Student: The target is the thiosulfate sulfurtransferase SseB from Bacillales: MSLIIEKEELLPLLNSNDIRICDCRFQLGTPDAGYKAYKKDHISGAVYFDLEKDLSGQVKKHGGRHPLPDLETIKGKLESDGITNDTVLIAYDGGEGSFASRFAWLLSYLGHRKVFVLNGGYRAWRDAGYPIDSNQTNYVPAEYHIDLNESVFASFQTVKNYTMNRPDDVILIDSRESKRYEGIEEPIDKKAGHIPGAVNKVWTNVLENGYFKKKEDLQSNFTGIGNDNEIIVYCGSGVTASPNYIALKEAGFKDVKIYIGSFSDWISYDDNPIE

The starting minibinder is: MSRDYSGLLNVEELTKEEAIELVRQFLEYLMQYYKEDIRKLARKAMKLLEEENFKELAEVFAKARALAGENEPQNSFKFHSDIIEALKERYGGQ

Predicted starting complex, target first:
């Protein structure tokens, strides 16, 4: 089942009571920019979800720079926006793909039934002249039930075991830029390189001009990975692995997990090996 | 020459005060999360931002961007570099 919806498919659904549009626009390093953009204008009816306040938890010594949120906090946010387990969720960002994909992955982890990423993001929607407004819509609060889907989550221990045992049916993917993977450039993390055994599939290669590539091109991007493989995807902090998660699912891979703590968590343990 | 970032914000539409605040937030982010060489440049840039010395701010920020590399996540440095250039163009050469 596809995790992507086209703007032309969304347009006739805007006034349905069965959907909720989720504005996930964000700029790393500038926490107010996304909400400022939302208040200026957004897709008609959209509610705002903040990467750091809503889709992430408190940063600690371990767990990476965008750890999972507190479950009661995200549950409360969903309920206050009138979202039930049956609501069809459509997430968008500006067209980067990463923030909307983080939302979609997180909701899949929470056990949500139907979540989609809007292909092309806000840029494509606005350029098409489709309905936007600046009003903050209030929804009647609802009841939401979390039912964790562990099949999309890889813990630190899962990845640690991979590095020690190197099972041939598990593929570890580093979604970061090639120079960070190779250890040539590392402006943020204290150690340069990648998790042992990881192959590099740069996350931006799954997108073109703000759109996820077509299935055949996504399959070509992931040549050499078998459909029966367990696939674990990571990045620096657990955000840009999400477009690769979406792309792998769109390409037809069935067993895809994100290591949310990613490289920033991995290197927070002094003795973990680096390649 | 539009500096409209993926449907987020159009740099040309920012007020002076908005532009300064967004740059301040990013410099604080650099000081919190980046390596020491970039942190030192971010502290210098913060002082220049407070002085509204946008010409030297642009120069110092360009050095920080070069150290961060071309494969920066999410174009964060490019976004803020464009804001700083807009500040310099509008307020720094008069």
């Amino acid at each position: 089942m596809s995790l992507i919806i086209e703007k032309e498919e969304l347009l006739p659904l805007l006034n349905s009571n069965d959907i909720r549009i989720c504005d996930c626009r964000f700029q790393l390093g500038t926490p107010d920019a996304g909400y400022k953009a939302y208040k200026k204008d957004h897709i008609s009816g959209a509610v705002y979800f903040d990467l750091e306040k809503d889709l992430s938890g408190q940063v600690k010594k371990h767990g990476g720079r965008h750890p999972l949120p507190d479950l009661e906090t995200i549950k409360g946010k969903l309920e206050s926006d009138g979202i039930t387990n049956d609501t069809v969720l459509i997430a968008y960002d500006g067209g980067e793909g990463s923030f909307a994909s983080r939302f979609a992955w997180l909701l899949s982890y929470l056990g949500h039934r139907k979540v989609f990423v809007l292909n092309g993001g806000y840029r494509a929607w606005r350029d098409a002249g489709y309905p936007i407004d600046s009003n903050q819509t209030n929804y009647v609060p609802a009841e939401y039930h979390i039912d964790l889907n562990e099949s999309v989550f890889a813990s630190f221990q899962t990845v640690k075991n991979y590095t020690m045992n190197r099972p041939d049916d598990v593929i570890l993917i580093d979604s970061r830029e090639s120079k960070r993977y190779e250890g040539i450039e590392e402006p943020i993390d204290k150690k340069a390189g990648h998790i042992p055994g990881a192959v590099n599939k740069v996350w931006t290669n799954v997108l073109e001009n703000g759109y996820f590539k077509k299935k055949e091109d996504l399959q070509s991007n992931f040549t050499g990975i078998g459909n029966d493989n367990e696939i674990i995807v990571y990045c620096g902090s657990g955000v840009t692995a999400s477009p690769n998660y979406i792309a792998l699912k769109e390409a037809g891979f069935k067993d895809v997990k994100i290591y949310i703590g990613s490289f920033s968590d991995w290197i927070s343990y002094d003795d973990n090996p680096i390649e | 020459m539009s500096r409209d970032y993926s449907g987020l914000l159009n740099v040309e539409e920012l007020t002076k005060e908005e532009a300064i605040e967004l740059v301040r937030q990013f410099l604080e982010y650099l000081m919190q999360y980046y390596k020491e060489d970039i942190r030192k440049l971010a502290r210098k840039a913060m002082k220049l931002l407070e002085e509204e010395n946008f010409k030297e701010l642009a120069e110092v920020f360009a050095k920080a961007r070069a150290l961060a590399g071309e494969n920066e996540p999410q174009n964060s440095f490019k976004f803020h570099s464009d804001i700083i250039e807009a500040l310099k163009e509008r307020y720094g050469g008069q």

All structures and binding effects here are a model's predictions, untested by experiment.

What happens with glycine in place of the binder's Ser6?

Tutor: That is predicted to be damaging. The loop serine rests against the target's Gly94 and Glu96, whereas glycine only grazes the surface, and the binder's Leu9 loses contact with target Ala37. The extra flexibility may loosen the loop. The starting design remains the current lead.

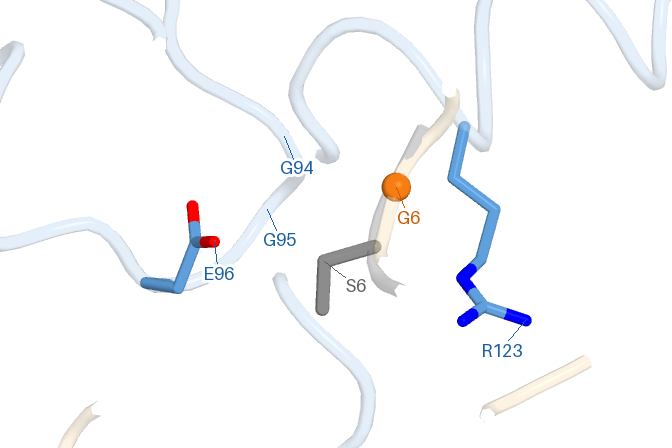
Glycine in place of Ser6 near target Gly94, Glu96 and Arg123, with the old side chain gray, the new residue orange and the target blue. The close-ups each come from a single predicted structure, whose polar contacts are dashed; some don't hold up in repeat predictions, and the text doesn't count them.

Student: What about serine in place of Phe26?

Tutor: It is far inferior by the score. Phe26, in the first helix, lies against target Gly29, and their backbones share a hydrogen bond. With serine, the binder has no reliable placement. Serine has the same backbone groups, so the missing ring is the likely cause.

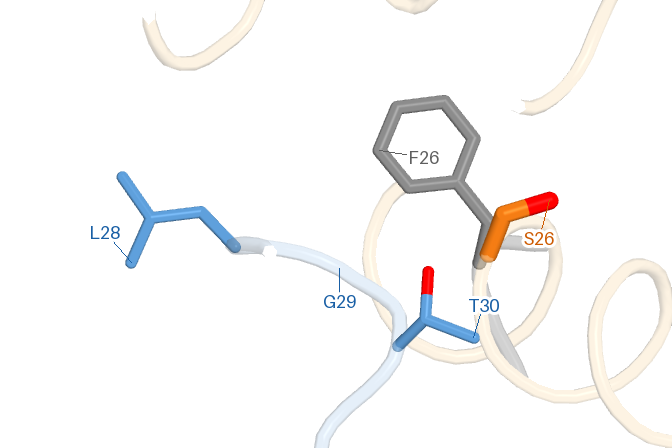
Serine in place of Phe26, with target Leu28, Gly29 and Thr30.

Student: And glutamate in place of Tyr29?

Tutor: The change is predicted to be severely damaging. Tyr29, a helical turn beyond the binder's Phe26, also covers target Gly29, and with glutamate the bound arrangement becomes uncertain. Glycine leaves backbone exposed, which probably suits a flat ring better than a charged group that prefers water.

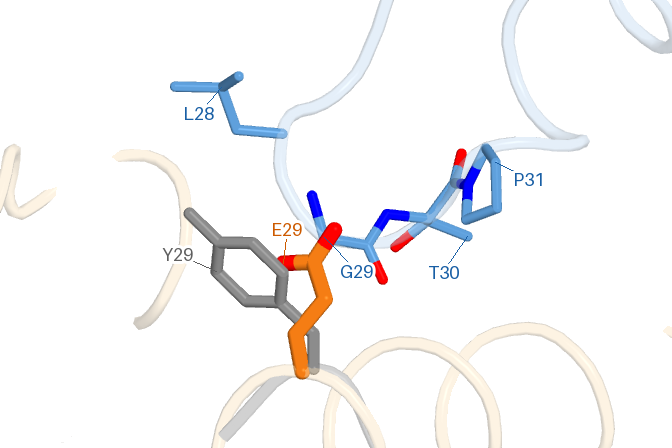
Glutamate in place of Tyr29, beside the target stretch from Leu28 to Pro31.

Student: How does glutamate in place of Gln25 fare?

Tutor: By the score, it is greatly inferior. From the first helix, Gln25 fits against target Thr30, Pro31 and Asp32 and hydrogen-bonds to that aspartate. The variant gives no dependable complex. Glutamate has nearly the same shape, but trades a hydrogen-bond donor for a negative charge that the aspartate would presumably repel.

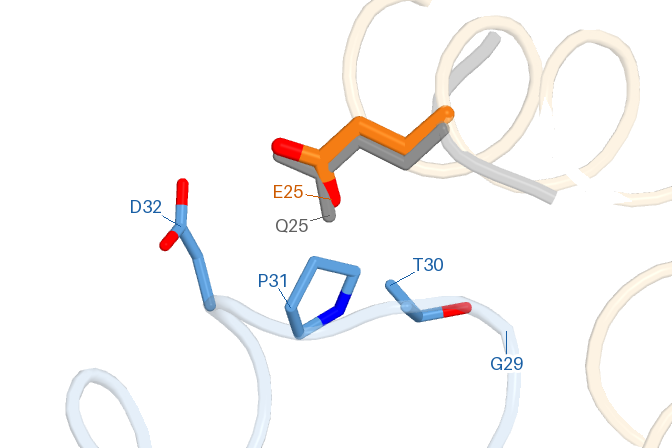
Glutamate in place of Gln25, with target Thr30, Pro31 and Asp32.

Student: What does histidine in place of Tyr5 do?

Tutor: It is predicted to be advantageous, and this variant becomes the current lead. Neither residue keeps a consistent contact with the target from this loop position, and the binder's Leu8 loses its contact with target Gln27. The contacts do not explain the gain.

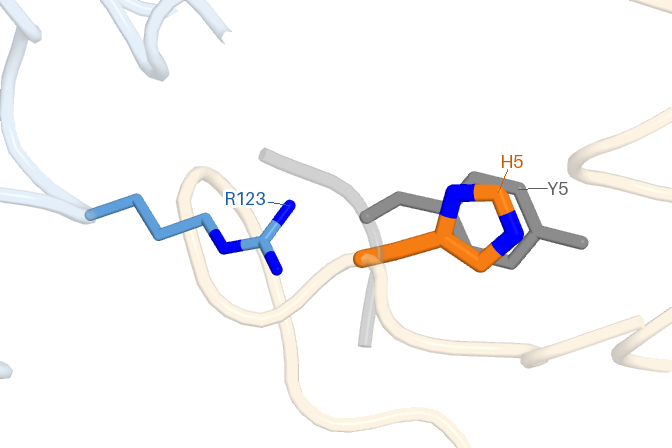
Histidine in place of Tyr5, with target Arg123.

Student: What about phenylalanine in place of Tyr29?

Tutor: That is predicted to be tolerated, with no gain, so the lead keeps tyrosine. Either ring covers target Gly29. Taken with the glutamate variant, this suggests that the ring matters and the hydroxyl is dispensable.

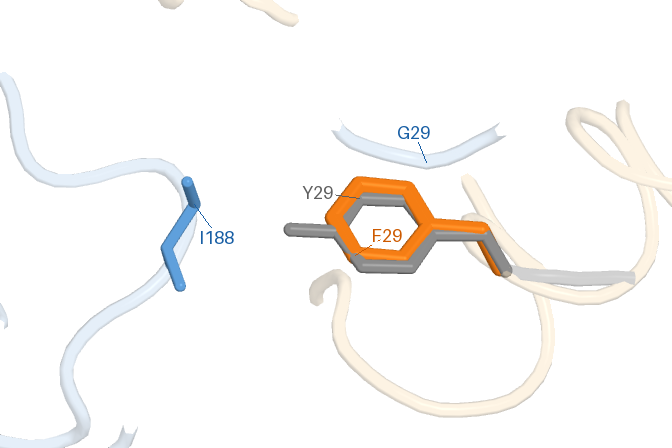
Phenylalanine in place of Tyr29, with target Gly29 and Ile188.

Student: And lysine in place of Gln25?

Tutor: This variant is far inferior by the score. In the current lead, glutamine sits against target Thr30, Pro31 and Asp32, hydrogen-bonding to both the side chain and backbone of the aspartate. With lysine, the model cannot place the binder convincingly. Since both charges fare badly, the site probably depends on the neutral amide's size and bonding geometry.

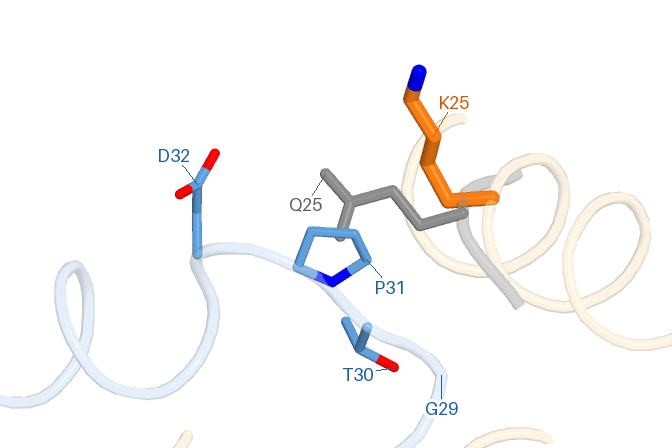
Lysine in place of Gln25, beside the target stretch from Gly29 to Asp32.

Student: What comes of valine in place of His80?

Tutor: It is superior by the score and joins His5 in the current lead. The histidine, in the fourth helix, hydrogen-bonds to target Thr30, which valine hardly reaches. However, the binder's Phe26 now meets that threonine, and its Phe79 meets target Ala33. The smaller residue may let those rings settle closer, outweighing the lost bond.

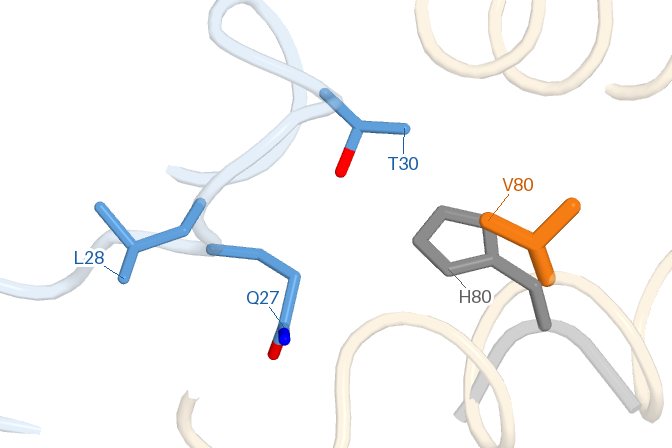
Valine in place of His80, with target Gln27, Leu28 and Thr30.

Student: On this lead, what is the effect of glycine in place of Ser6?

Tutor: Here it is predicted to be tolerated, though serine stays. Serine now only skims target Tyr122, Arg123 and Arg126, and glycine similarly brushes target Gly94, Gly95 and Arg123. Serine has firmer contacts to lose in the starting design, which may be why the same change costs more there.

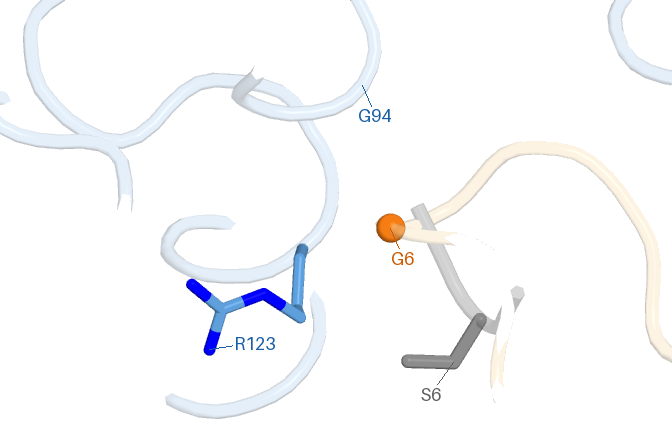
Glycine in place of Ser6, with target Gly94 and Arg123.

Student: How about tryptophan in place of Leu9?

Tutor: The prediction is that it is highly damaging. This loop leucine nestles against Ala33, Lys36 and Ala37 on a target helix, and with tryptophan no trustworthy binding arrangement emerges. The small alanines allow a close approach, probably leaving too little room for a double ring.

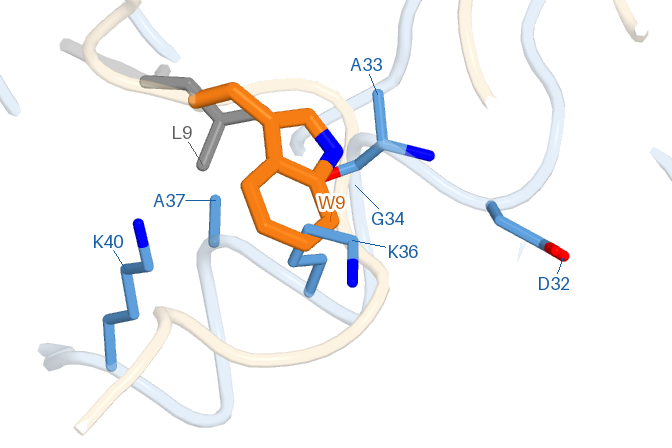
Tryptophan in place of Leu9, with target Ala33, Lys36, Ala37 and Lys40.

Student: And tyrosine in place of Glu18?

Tutor: That is far inferior by the score. Glu18, in the first helix, lies along target Lys36 and forms a salt bridge with it. With tyrosine, the binder's position is left in doubt. Losing the charge pair and adding bulk could both contribute, and this variant cannot separate them.

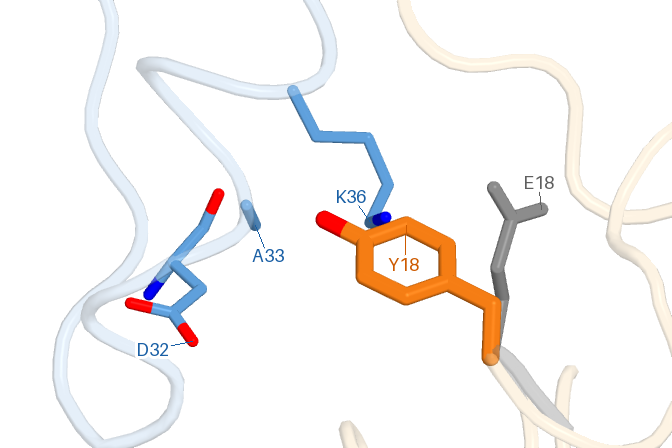
Tyrosine in place of Glu18, with target Asp32, Ala33 and Lys36.

Student: What happens with methionine in place of Leu22?

Tutor: The two are about level by the score, so leucine stays. From the first helix, leucine touches target Thr30, Asp32 and Ala33, while methionine touches target Ala33 and Lys36. The binder's Gln25 loses its bond to the backbone of target Asp32, and its Phe26 leaves target Thr30. Its Glu21 also no longer sits near the like charge of that aspartate, so reduced repulsion may offset the losses.

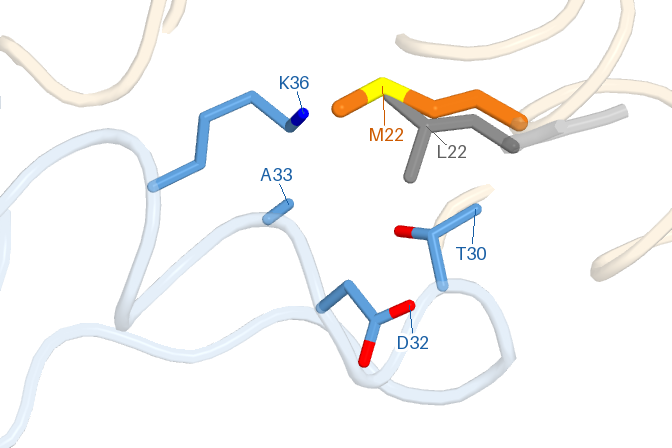
Methionine in place of Leu22, with target Thr30, Asp32, Ala33 and Lys36.

Student: What about alanine in place of Pro73?

Tutor: This change is predicted to be advantageous, and the current lead takes it alongside His5 and Val80. The loop proline leans on target Ile188, whereas alanine meets target Leu28, as the binder's Tyr29 now does too. The binder's Lys35 gains contact with target Pro187 and a hydrogen bond to the backbone of target Asp189.

In exchange, binder Leu22 leaves target Asp32, binder Gln25 loses its bond to that residue's backbone, and binder Asn71 eases off target Glu177. Removing proline's backbone constraint may allow a better overall fit.

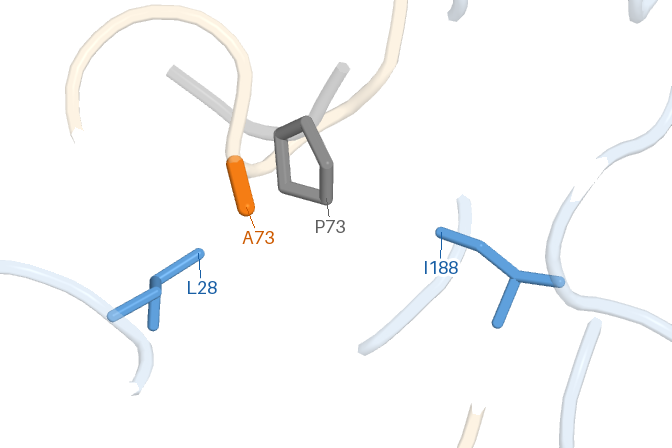
Alanine in place of Pro73, with target Leu28 and Ile188.

Student: How does aspartate in place of Gly7 fare?

Tutor: It is predicted to be tolerated, leaving the lead unchanged. Glycine's backbone hydrogen-bonds to target Arg25, while aspartate finds no lasting partner on the target. Next along the binder's loop, Leu8 gains contact with that arginine, which may compensate.

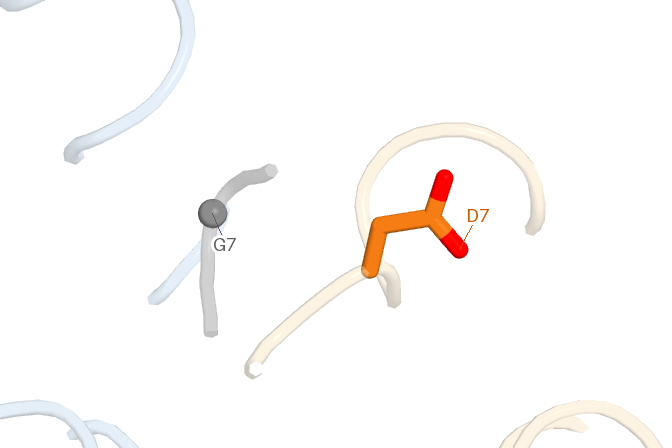
Aspartate in place of the binder's Gly7, with no target residue near enough to be drawn.

Student: And lysine in place of Asn71?

Tutor: By the score it is inferior, so asparagine stays. That loop residue lightly brushes target Glu177, Arg180, Pro187 and Ile188, and lysine makes no stable contact. Elsewhere, binder Tyr29 leaves target Leu28, and binder Lys35 loses its packing against target Glu186 and its bond to target Asp189. Contacts with target Arg25 and Asp32 are gained but apparently fall short, so the harm may be indirect.

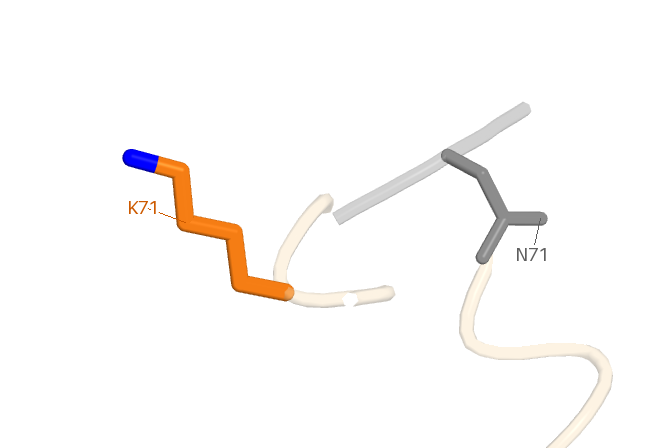
Lysine in place of the binder's Asn71, with no target residue close enough to show.

Student: What does valine in place of Tyr33 do?

Tutor: It makes essentially no difference by the score and is not carried forward. Tyrosine, in the first helix, rests on target Arg65, while the shorter valine only grazes target Arg65 and Ile188. The binder's Leu8 gains contact with target Arg25. Either the ring contributes little or that gain balances its loss.

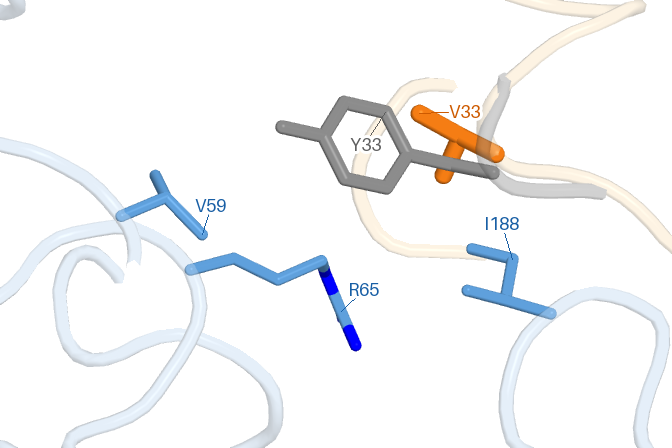
Valine in place of Tyr33, with target Val59, Arg65 and Ile188.

Student: On this lead, what about phenylalanine in place of Tyr29?

Tutor: Again it is predicted to be tolerated, and tyrosine stays. Both rings lie against target Leu28 and Gly29, supporting the inference that the hydroxyl adds little.

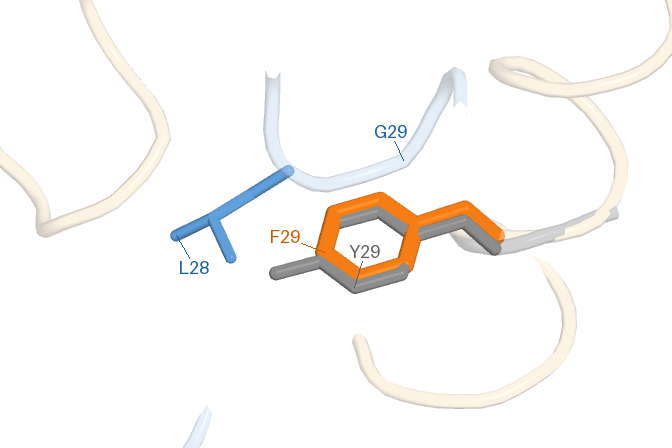
Phenylalanine in place of Tyr29, with target Leu28 and Gly29.

Student: Which design ranks best overall?

Tutor: The one with histidine in place of Tyr5, alanine in place of Pro73 and valine in place of His80. It is far superior to the start by the score, and its interface is predicted with confidence.

Its sequence is: MSRDHSGLLNVEELTKEEAIELVRQFLEYLMQYYKEDIRKLARKAMKLLEEENFKELAEVFAKARALAGENEAQNSFKFVSDIIEALKERYGGQ

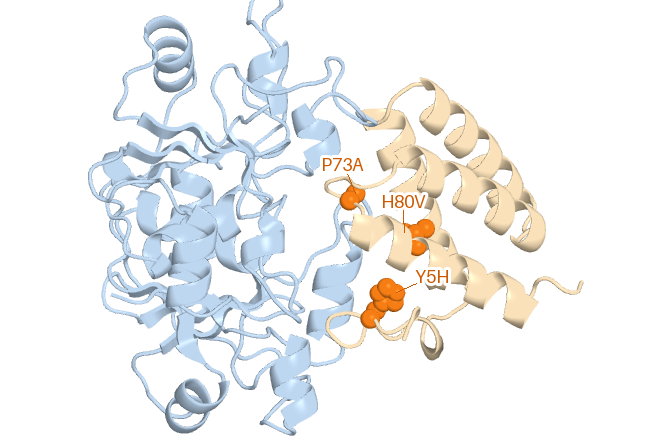
The whole final complex, with the target pale blue, the binder pale orange and the side chains that differ from the start as orange spheres.

Student: So what does this target want from a binder?

Tutor: The predictions favor a close fit along the target stretch from Gln27 to Lys40. On the binder, that means aromatic rings at positions 26 and 29 over target Gly29, a neutral glutamine at 25 bonding to target Asp32, glutamate at 18 paired with target Lys36, and a leucine-sized side chain at 9 against target Ala33 and Ala37. Small nonpolar residues are favored at 73 and 80, as is histidine at 5, for unclear reasons. Position 22 accepts leucine or methionine, and positions 7 and 33 also have some latitude.

In a second modelled patch, binder Tyr34 and Lys35 hold the target loop around Pro187, and binder Glu72 forms salt bridges with target Arg65 and Arg180, though no variant tests those positions directly.

The predictions argue against glutamate or lysine at 25, small polar or charged replacements for the rings at 26 and 29, bulky aromatics at 9 or 18, and lysine at 71. Glycine at 6 is at best neutral.